# Mutating a minibinder against a phage tail collar domain

Our target was the Phage Tail Collar Domain from Azospirillaceae.

Target sequence: MSDSFIGETRYIAGTVIPEGWLKCDGAILPVKKYEALFMVIGWKYGGTPGSGENTTFALPNLMQTPEARSGMTPIIAYRGMFPQQR

Starting binder sequence: SEEEEIRKLLEKHVKRVVKALFGRELTEEENEQLFKKLDEEGVDKKLLLLFLLAREDVEIPEEDIKLMKENMDELDRIREIIINFEIAVNNQ

This is the structural model for those sequences.
């Protein structure tokens, strides 16, 4: 198993998203399902507070970068180690 | 007092959030250190409560949701203080 930092972003050449990663396509996600990722990136890319499942955040949208337009897949880790930010 | 009741409510919900993230509860000393840090940073206590409640299975009044939406920068600051504290404590 590879180690990653939660919130780490990469470009991969394939289309199969590795376990523990999500495509950086700007998707709106419930905070309650992805609490660790939310605590790292917050509402920086969108989403909105609400009640319970209606509290959402957004993934970055990297689909229009030169790398993505050339055929690479941008991904972000939602499992792994928390980044150190002392 | 009203401040003491708010503090107890905040401690309850912080405990639940930390347990969900890290699989453990903060000690009483860690809780005191976190709230001392939040006080030192001048965190708005109502927004802190709403931030914590938004992560629970409770209904939040629409006026309070609107208040949160109008103060997203403060909510992000609160989030950063909490996660940085938890990372520091868990790396000991």
């Amino acid at each position: 198993m590879s180690d990653s930092f939660i919130g780490e972003t990469r470009y991969i050449a394939g289309t199969v998203i590795p376990e523990g990663w999500l495509k950086c396509d700007g998707a709106i996600l419930p905070v309650k399902k992805y609490e660790a990722l939310f605590m790292v990136i917050g509402w920086k890319y969108g989403g909105t507070p609400g009640s319970g499942e209606n509290t959402t955040f957004a993934l970055p949208n990297l689909m229009q970068t030169p790398e993505a337009r050339s055929g690479m897949t941008p991904i972000i880790a939602y499992r792994g180690m928390f980044p150190q930010q002392r | 007092s009203e401040e003491e009741e708010i503090r107890k409510l905040l401690e309850k919900h912080v405990k639940r959030v930390v347990k969900a993230l890290f699989g453990r509860e903060l000690t009483e000393e860690e809780n005191e250190q976190l709230f001392k840090k939040l006080d030192e940073e001048g965190v708005d206590k109502k927004l802190l409560l709403l931030f914590l409640l938004a992560r629970e299975d409770v209904e939040i009044p629409e006026e309070d949701i609107k208040l949160m939406k109008e103060n997203m920068d403060e909510l992000d600051r609160i989030r950063e203080i909490i996660i940085n504290f938890e990372i520091a404590v868990n790396n000991q």

Every structure and every change in binding here was predicted by computer, not measured.

## Phenylalanine 51 to methionine, glutamate 59 to valine, aspartate 76 to asparagine

We began with three mutations. The binder's Phe51, in helix 3, lay against the target's Phe38 and Trp43. Its loop residue Glu59 grazed target Ser51, and Asp76, in helix 5, hydrogen-bonded to the backbone of target Trp43.

This mutant was a far poorer predicted binder than the start, with no reliable placement on the target. Losing an aromatic ring or a charged hydrogen-bond acceptor might have hurt, but the effects could not be separated.

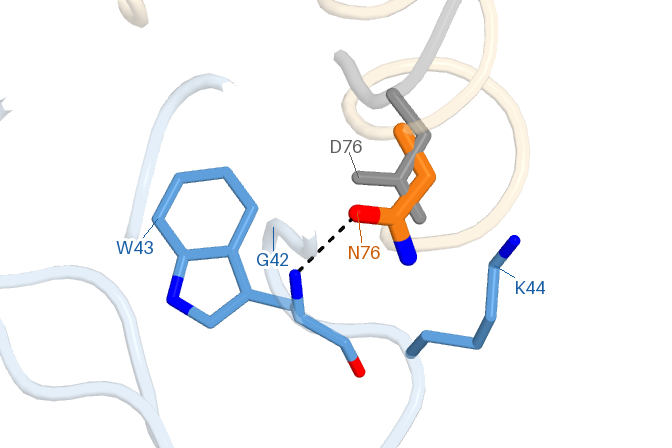
Aspartate 76 to asparagine beside target Gly42, Trp43 and Lys44, with the old side chain gray, the new one orange and the target blue. In every panel, a dashed line is a polar contact in that particular model; the text goes by what most predictions agree on, which may be fewer bonds.

## Aspartate 76 to histidine

Next, the binder's Asp76 changed alone, putting a ring where a carboxylate had bonded to the target's Trp43 backbone.

The result was a poorer predicted binder. His76 rested against Trp43 without the hydrogen bond, suggesting that packing could not replace it.

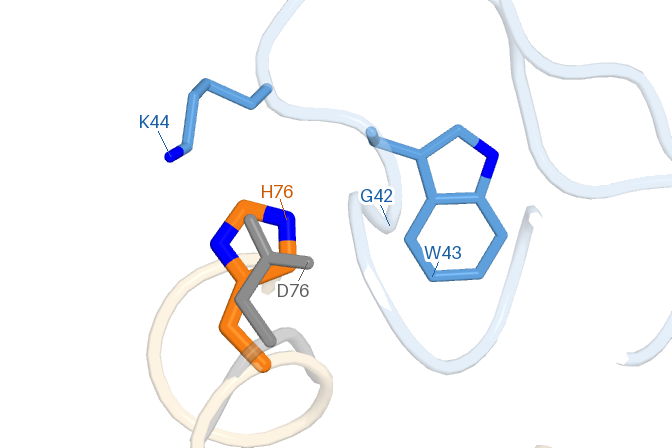
Aspartate 76 to histidine, with target Gly42, Trp43 and Lys44.

## Aspartate 76 to glutamate

What about giving that same hydrogen-bonding carboxylate one more carbon of reach?

This made a far better predicted binder, and it became the best design so far. Glu76 both bonded to the target's Trp43 backbone and packed against that residue, probably thanks to its extra length. Helix 1 also rearranged its contacts. The binder's His13 and Val17 took over from Leu21 on target Met39, and Arg16 replaced Arg55 in a salt bridge with target Glu35.

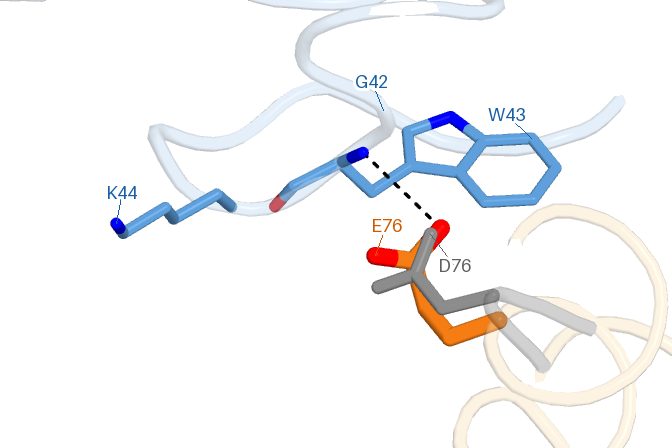
Aspartate 76 to glutamate, with target Gly42, Trp43 and Lys44.

## Leucine 21 to methionine

With Glu76 in place, we come to Leu21 in the binder's helix 1. It nestled against the target's Ile6, Ala36 and Phe82, and shared a backbone hydrogen bond with Phe82.

Methionine gave a far poorer predicted binder. It touched target Met39 and Phe82, but lost Ile6, Ala36 and the hydrogen bond, while binder His13 and Arg16 lost their partners. In this setting, the flexible side chain may have favored a different seating of helix 1.

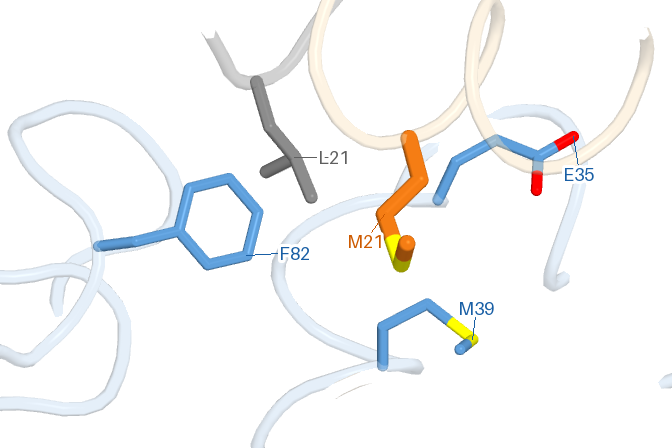
Leucine 21 to methionine, with the old binder overlaid on the new pose near target Glu35, Met39 and Phe82.

## Lysine 69 to arginine

Over in helix 4, the binder's Lys69 leaned on Pro49 in a target loop.

The arginine mutant was about as good a predicted binder as the best design so far, and was not kept. Arg69 preserved the packing and added hydrogen bonds to target Thr48 and the Pro49 backbone. Perhaps these offered little over bonds to water.

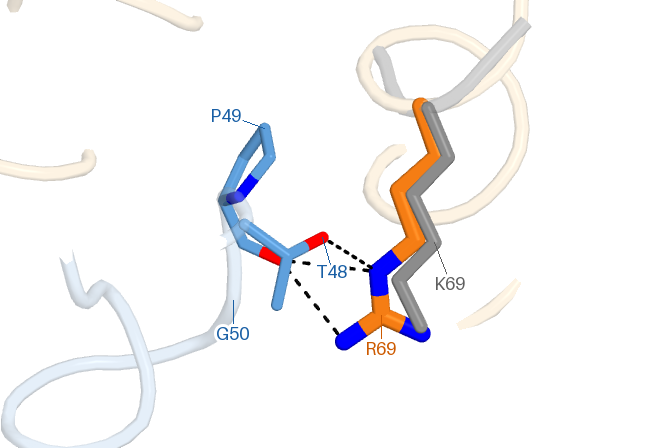
Lysine 69 to arginine, with target Thr48, Pro49 and Gly50.

## Valine 58 to isoleucine, isoleucine 65 to serine, arginine 79 to asparagine

The binder's loop residue Val58 brushed target Ser51 and Gly52, while Ile65, in helix 4, covered target Gly50. Arg79, in helix 5, lay across the target's Phe38, Met39 and Gly42 and hydrogen-bonded to the Met39 backbone.

Together, the mutations produced a far poorer predicted binder with no dependable pose. Asparagine lacks arginine's reach and serine lacks isoleucine's greasy surface, so either could have contributed.

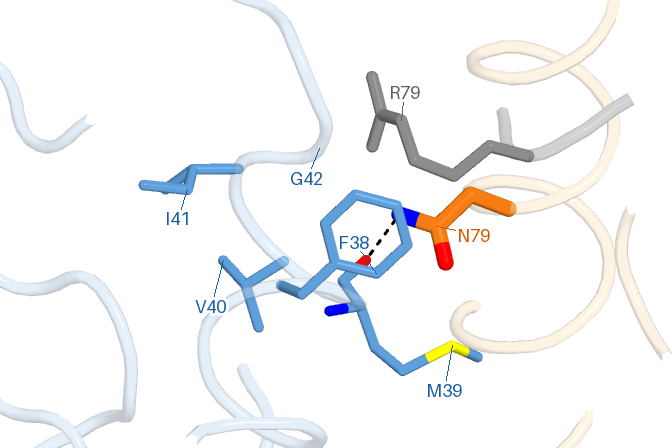
Arginine 79 to asparagine, with target Phe38, Met39, Val40, Ile41 and Gly42.

## Glutamate 86 to methionine

Farther along helix 5, the binder's Glu86 had no lasting contact with the target.

The mutant was neither a better nor a poorer predicted binder, and was set aside. Met86 found no partner either. Notice that binder His13, Arg16 and Val17 lost contacts as Leu21 and Ile83 gained others, so that exchange need not be costly.

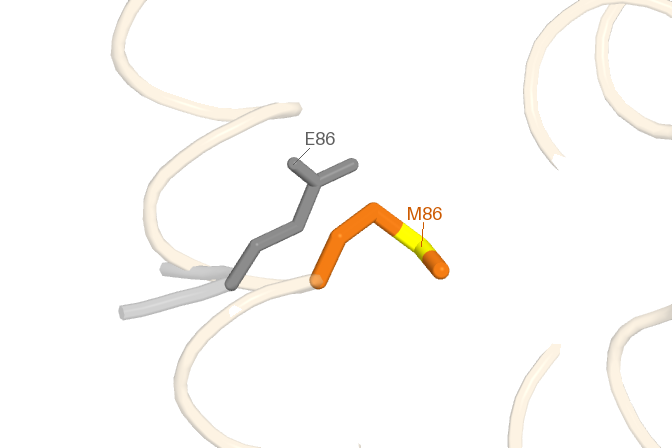
Glutamate 86 to methionine, with no target residue near enough to show.

## Asparagine 90 to serine

Near the end of helix 5, the binder's Asn90 hydrogen-bonded to target Gln84 through both its backbone and its side chain.

Here we got a far poorer predicted binder. Ser90 made no stable contact, perhaps because it was too short to hold Gln84. Helix 1 shifted its contacts much as it had with Met86, which makes the lost bonds the likelier explanation.

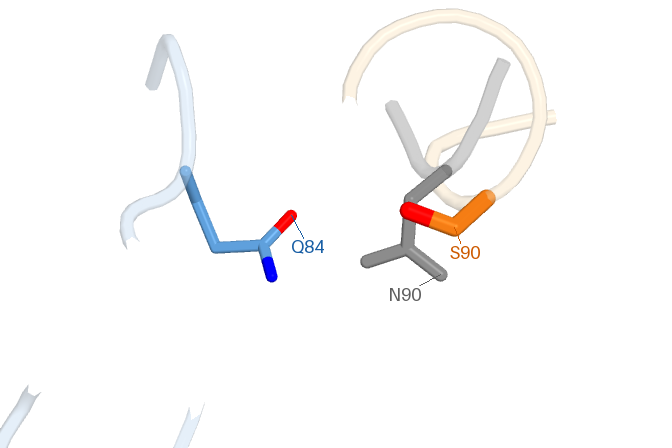
Asparagine 90 to serine, with target Gln84.

## Alanine 20 to glutamate, arginine 55 to phenylalanine, lysine 69 to arginine

The binder's Ala20, in helix 1, only skimmed target Ile6, Ala36, Gly80 and Met81. Arg55, in helix 3, packed against target Val31, Glu35 and Phe38, and Lys69 still rested on target Pro49.

This combination was a better predicted binder, and all three mutations joined Glu76 in the best design so far. Glu20 settled against Ala36, Phe55 kept the old arginine's three partners, and Arg69 again bonded to target Thr48 and Pro49. An aromatic ring plausibly suited the nonpolar Val31 and Phe38. Since Arg69 alone had changed little, the gain probably involved position 20 or 55, though neither was tested singly.

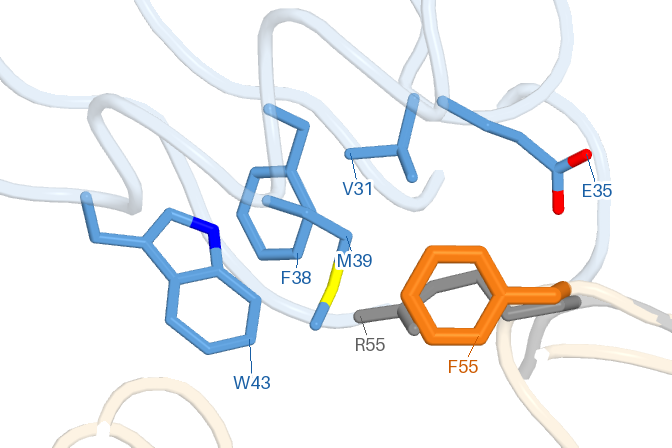
Arginine 55 to phenylalanine, with target Val31, Glu35, Phe38, Met39 and Trp43.

## Valine 58 to tyrosine, arginine 69 to isoleucine, isoleucine 83 to glutamate

In that updated binder, Val58 lightly touched target Ser51 and Gly52, and Arg69 held target Thr48 and Pro49. Ile83, in helix 5, sat on target Met39.

The mutant was a far poorer predicted binder and could not be placed convincingly. Crowding by tyrosine, the loss of arginine's hydrogen bonds and a charge beside Met39 were all possible causes.

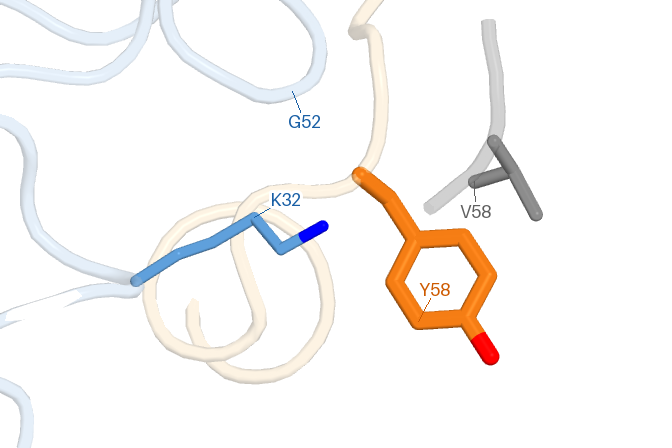
Valine 58 to tyrosine, with the mutant overlaid on the earlier pose near target Lys32 and Gly52.

## Leucine 21 to methionine, methionine 68 to tyrosine, glutamate 76 to glycine

The binder's Leu21 now packed against target Ile6 and Ala36. Met68, in helix 4, met target Pro49, and Glu76 made its bond and packing contact with target Trp43.

A far poorer predicted binder emerged, with its pose uncertain. Glycine removes the side chain and tends to destabilize helices, making position 76 a suspect, although a bulky tyrosine at 68 could also have interfered.

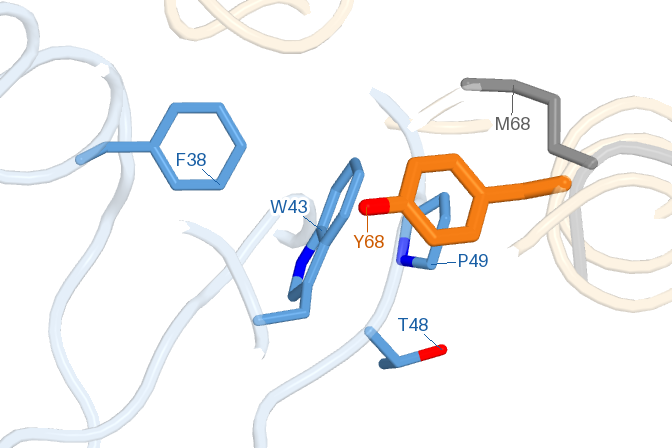
Methionine 68 to tyrosine, with the mutant overlaid on the earlier pose near target Phe38, Trp43, Thr48 and Pro49.

## Histidine 13 to serine, arginine 16 to leucine, glutamate 76 to glutamine

In helix 1, the binder's His13 touched target Met39 and Arg16 formed a salt bridge with target Glu35. In helix 5, Glu76 held target Trp43.

These mutations made a far poorer predicted binder. Ser13 and Leu16 lost touch with the target, and binder Val17 and Glu20 also shed contacts, whereas Gln76 kept both interactions with Trp43. That points toward helix 1, but the missing charge at 76 may also have mattered.

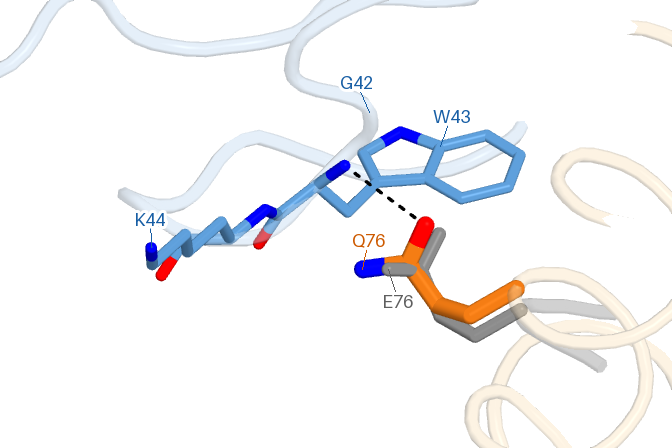
Glutamate 76 to glutamine, with target Gly42, Trp43 and Lys44.

## Phenylalanine 51 to histidine

Now consider the binder's Phe51 by itself, tucked against target Phe38, Met39 and Trp43.

With histidine, the design was a far poorer predicted binder. His51 only grazed Phe38 and Met39 and no longer reached Trp43. A smaller, more polar ring was probably a poor match for this hydrophobic patch.

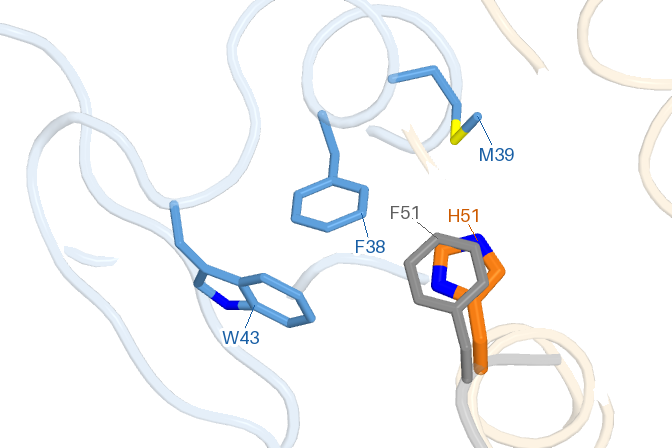
Phenylalanine 51 to histidine, with target Phe38, Met39 and Trp43.

## Leucine 21 to glutamate, phenylalanine 51 to tyrosine, glutamate 59 to asparagine

Two of these binder residues made nonpolar contacts, Leu21 with target Ile6 and Ala36, and Phe51 with target Phe38, Met39 and Trp43. The third, Glu59, brushed target Ser51.

The mutant came out a poorer predicted binder. Glu21 merely skimmed target Gly80, Tyr51 kept only Trp43, and Asn59 still brushed Ser51. Added polarity at either hydrophobic site could account for the decline.

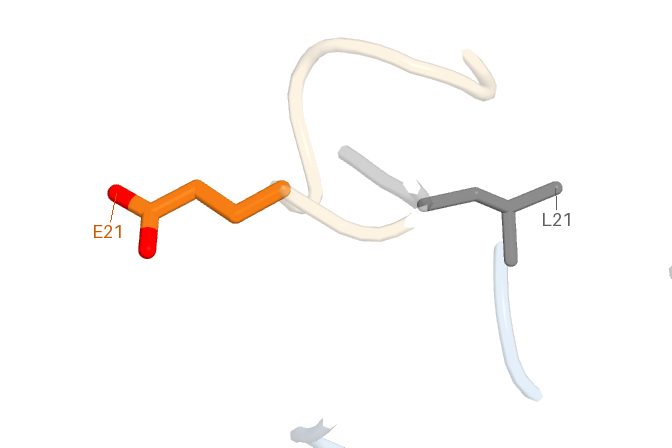
Leucine 21 to glutamate, with the old binder overlaid on the new pose and no target residue near enough to show.

## Alanine 54 to lysine, phenylalanine 55 to glutamate, leucine 75 to phenylalanine

In helix 3, the binder's Ala54 met target Thr55, and Phe55 covered target Val31, Glu35 and Phe38. Leu75, in helix 5, packed against target Trp43.

This was a far poorer predicted binder, lacking a trustworthy pose. The new glutamate may have been repelled by Glu35, and the larger residues at 54 and 75 may not have fitted.

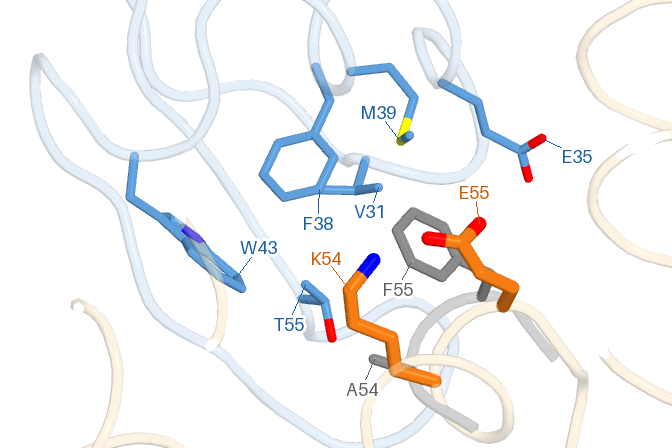
Phenylalanine 55 to glutamate and alanine 54 to lysine, with target Val31, Glu35, Phe38, Met39, Trp43 and Thr55.

## Leucine 21 to methionine, alongside Glu20, Phe55 and Arg69

This single mutation returned in the updated binder, where Leu21 touched target Ile6 and Ala36.

This time the mutant was an about equally good predicted binder, and leucine stayed. Met21 kept Ile6 and reached target Val40. Leucine here had no backbone bond to target Phe82 to lose, which may be partly why the same mutation cost so much less than before.

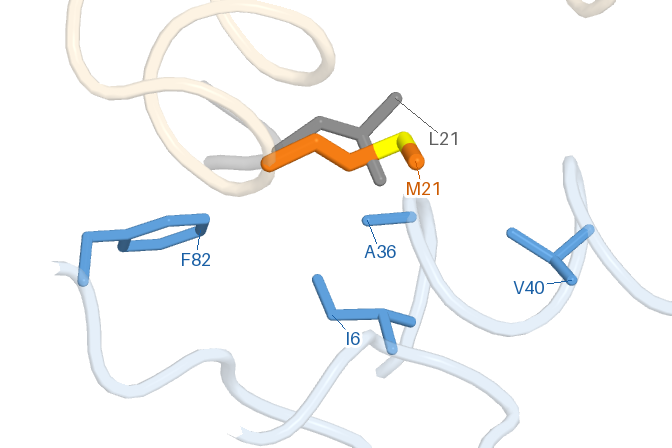
Leucine 21 to methionine, with target Ile6, Ala36, Val40 and Phe82.

## Histidine 13 to isoleucine

The binder's His13, resting on target Met39, gave way to a branched hydrophobic residue.

That yielded a poorer predicted binder. Ile13 made no lasting contact, and the binder's Asp57 lost its salt bridge to target Lys32. Like charges also drew together, binder Arg16 near Lys32 and binder Glu20 near target Glu35. A shifted pose with less favorable charge pairing seems the likely reason.

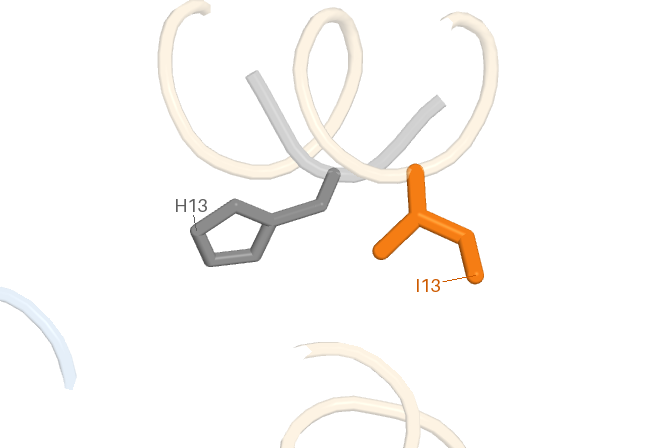
Histidine 13 to isoleucine, with the old binder overlaid on the new pose and no target residue near enough to show.

## Leucine 21 to tyrosine

Here a large aromatic ring replaced the binder's Leu21 against target Ile6 and Ala36.

The tyrosine mutant was a poorer predicted binder. Tyr21 kept both partners and added target Phe82, but binder Val17 left target Met39 and binder Glu20 left Ala36. The ring may have pushed its neighbors out of position.

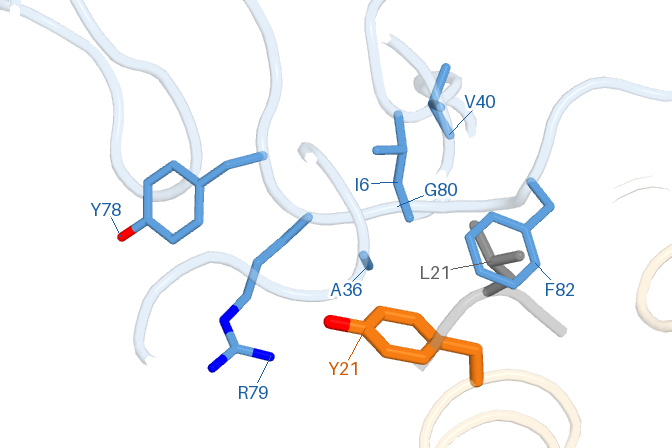
Leucine 21 to tyrosine, with target Ile6, Ala36, Val40, Tyr78, Arg79, Gly80 and Phe82.

## What this target wants from a binder

The best design overall carried aspartate 76 to glutamate, alanine 20 to glutamate, arginine 55 to phenylalanine and lysine 69 to arginine. It was a far better predicted binder than the start, with a confidently modelled interface.

Final sequence: SEEEEIRKLLEKHVKRVVKELFGRELTEEENEQLFKKLDEEGVDKKLLLLFLLAFEDVEIPEEDIKLMRENMDELERIREIIINFEIAVNNQ

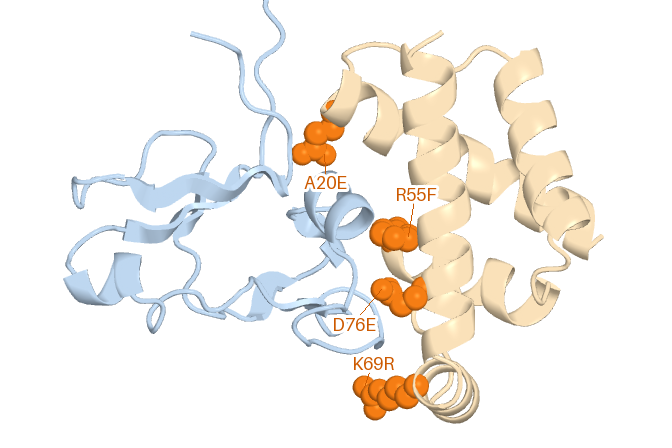
The final complex, with the target pale blue, the binder pale orange and the mutated side chains as orange spheres.

So what did the predictions favor? At the center, they favored nonpolar cover for the target's Phe38, Met39 and Trp43, supplied by binder Phe51, Phe55, Met72, Leu75, Ile82 and Ile83. Phe51 had the clearest evidence. Beside that patch, they favored long side chains that both pack and hydrogen-bond to the target's backbone, above all Glu76 at Trp43. Arg79 did likewise around Met39, though it was never changed alone.

On helix 1, the predictions favored histidine at 13 against target Met39 and a medium-sized hydrophobic residue at 21, with leucine safer than methionine. Binder Arg16 and Asp57 complemented the charges of target Glu35 and Lys32, while Ile65, Met68 and Arg69 lined the target's Pro49 loop. Asn90 seemed worth keeping, although its bonds to target Gln84 were not among the final contacts.

The predictions argued against polar rings at 51, tyrosine at 21, giving up the hydrogen bond at 76, and bringing like charges together. As Arg69 and Tyr21 showed, extra contacts alone did not make a better predicted binder.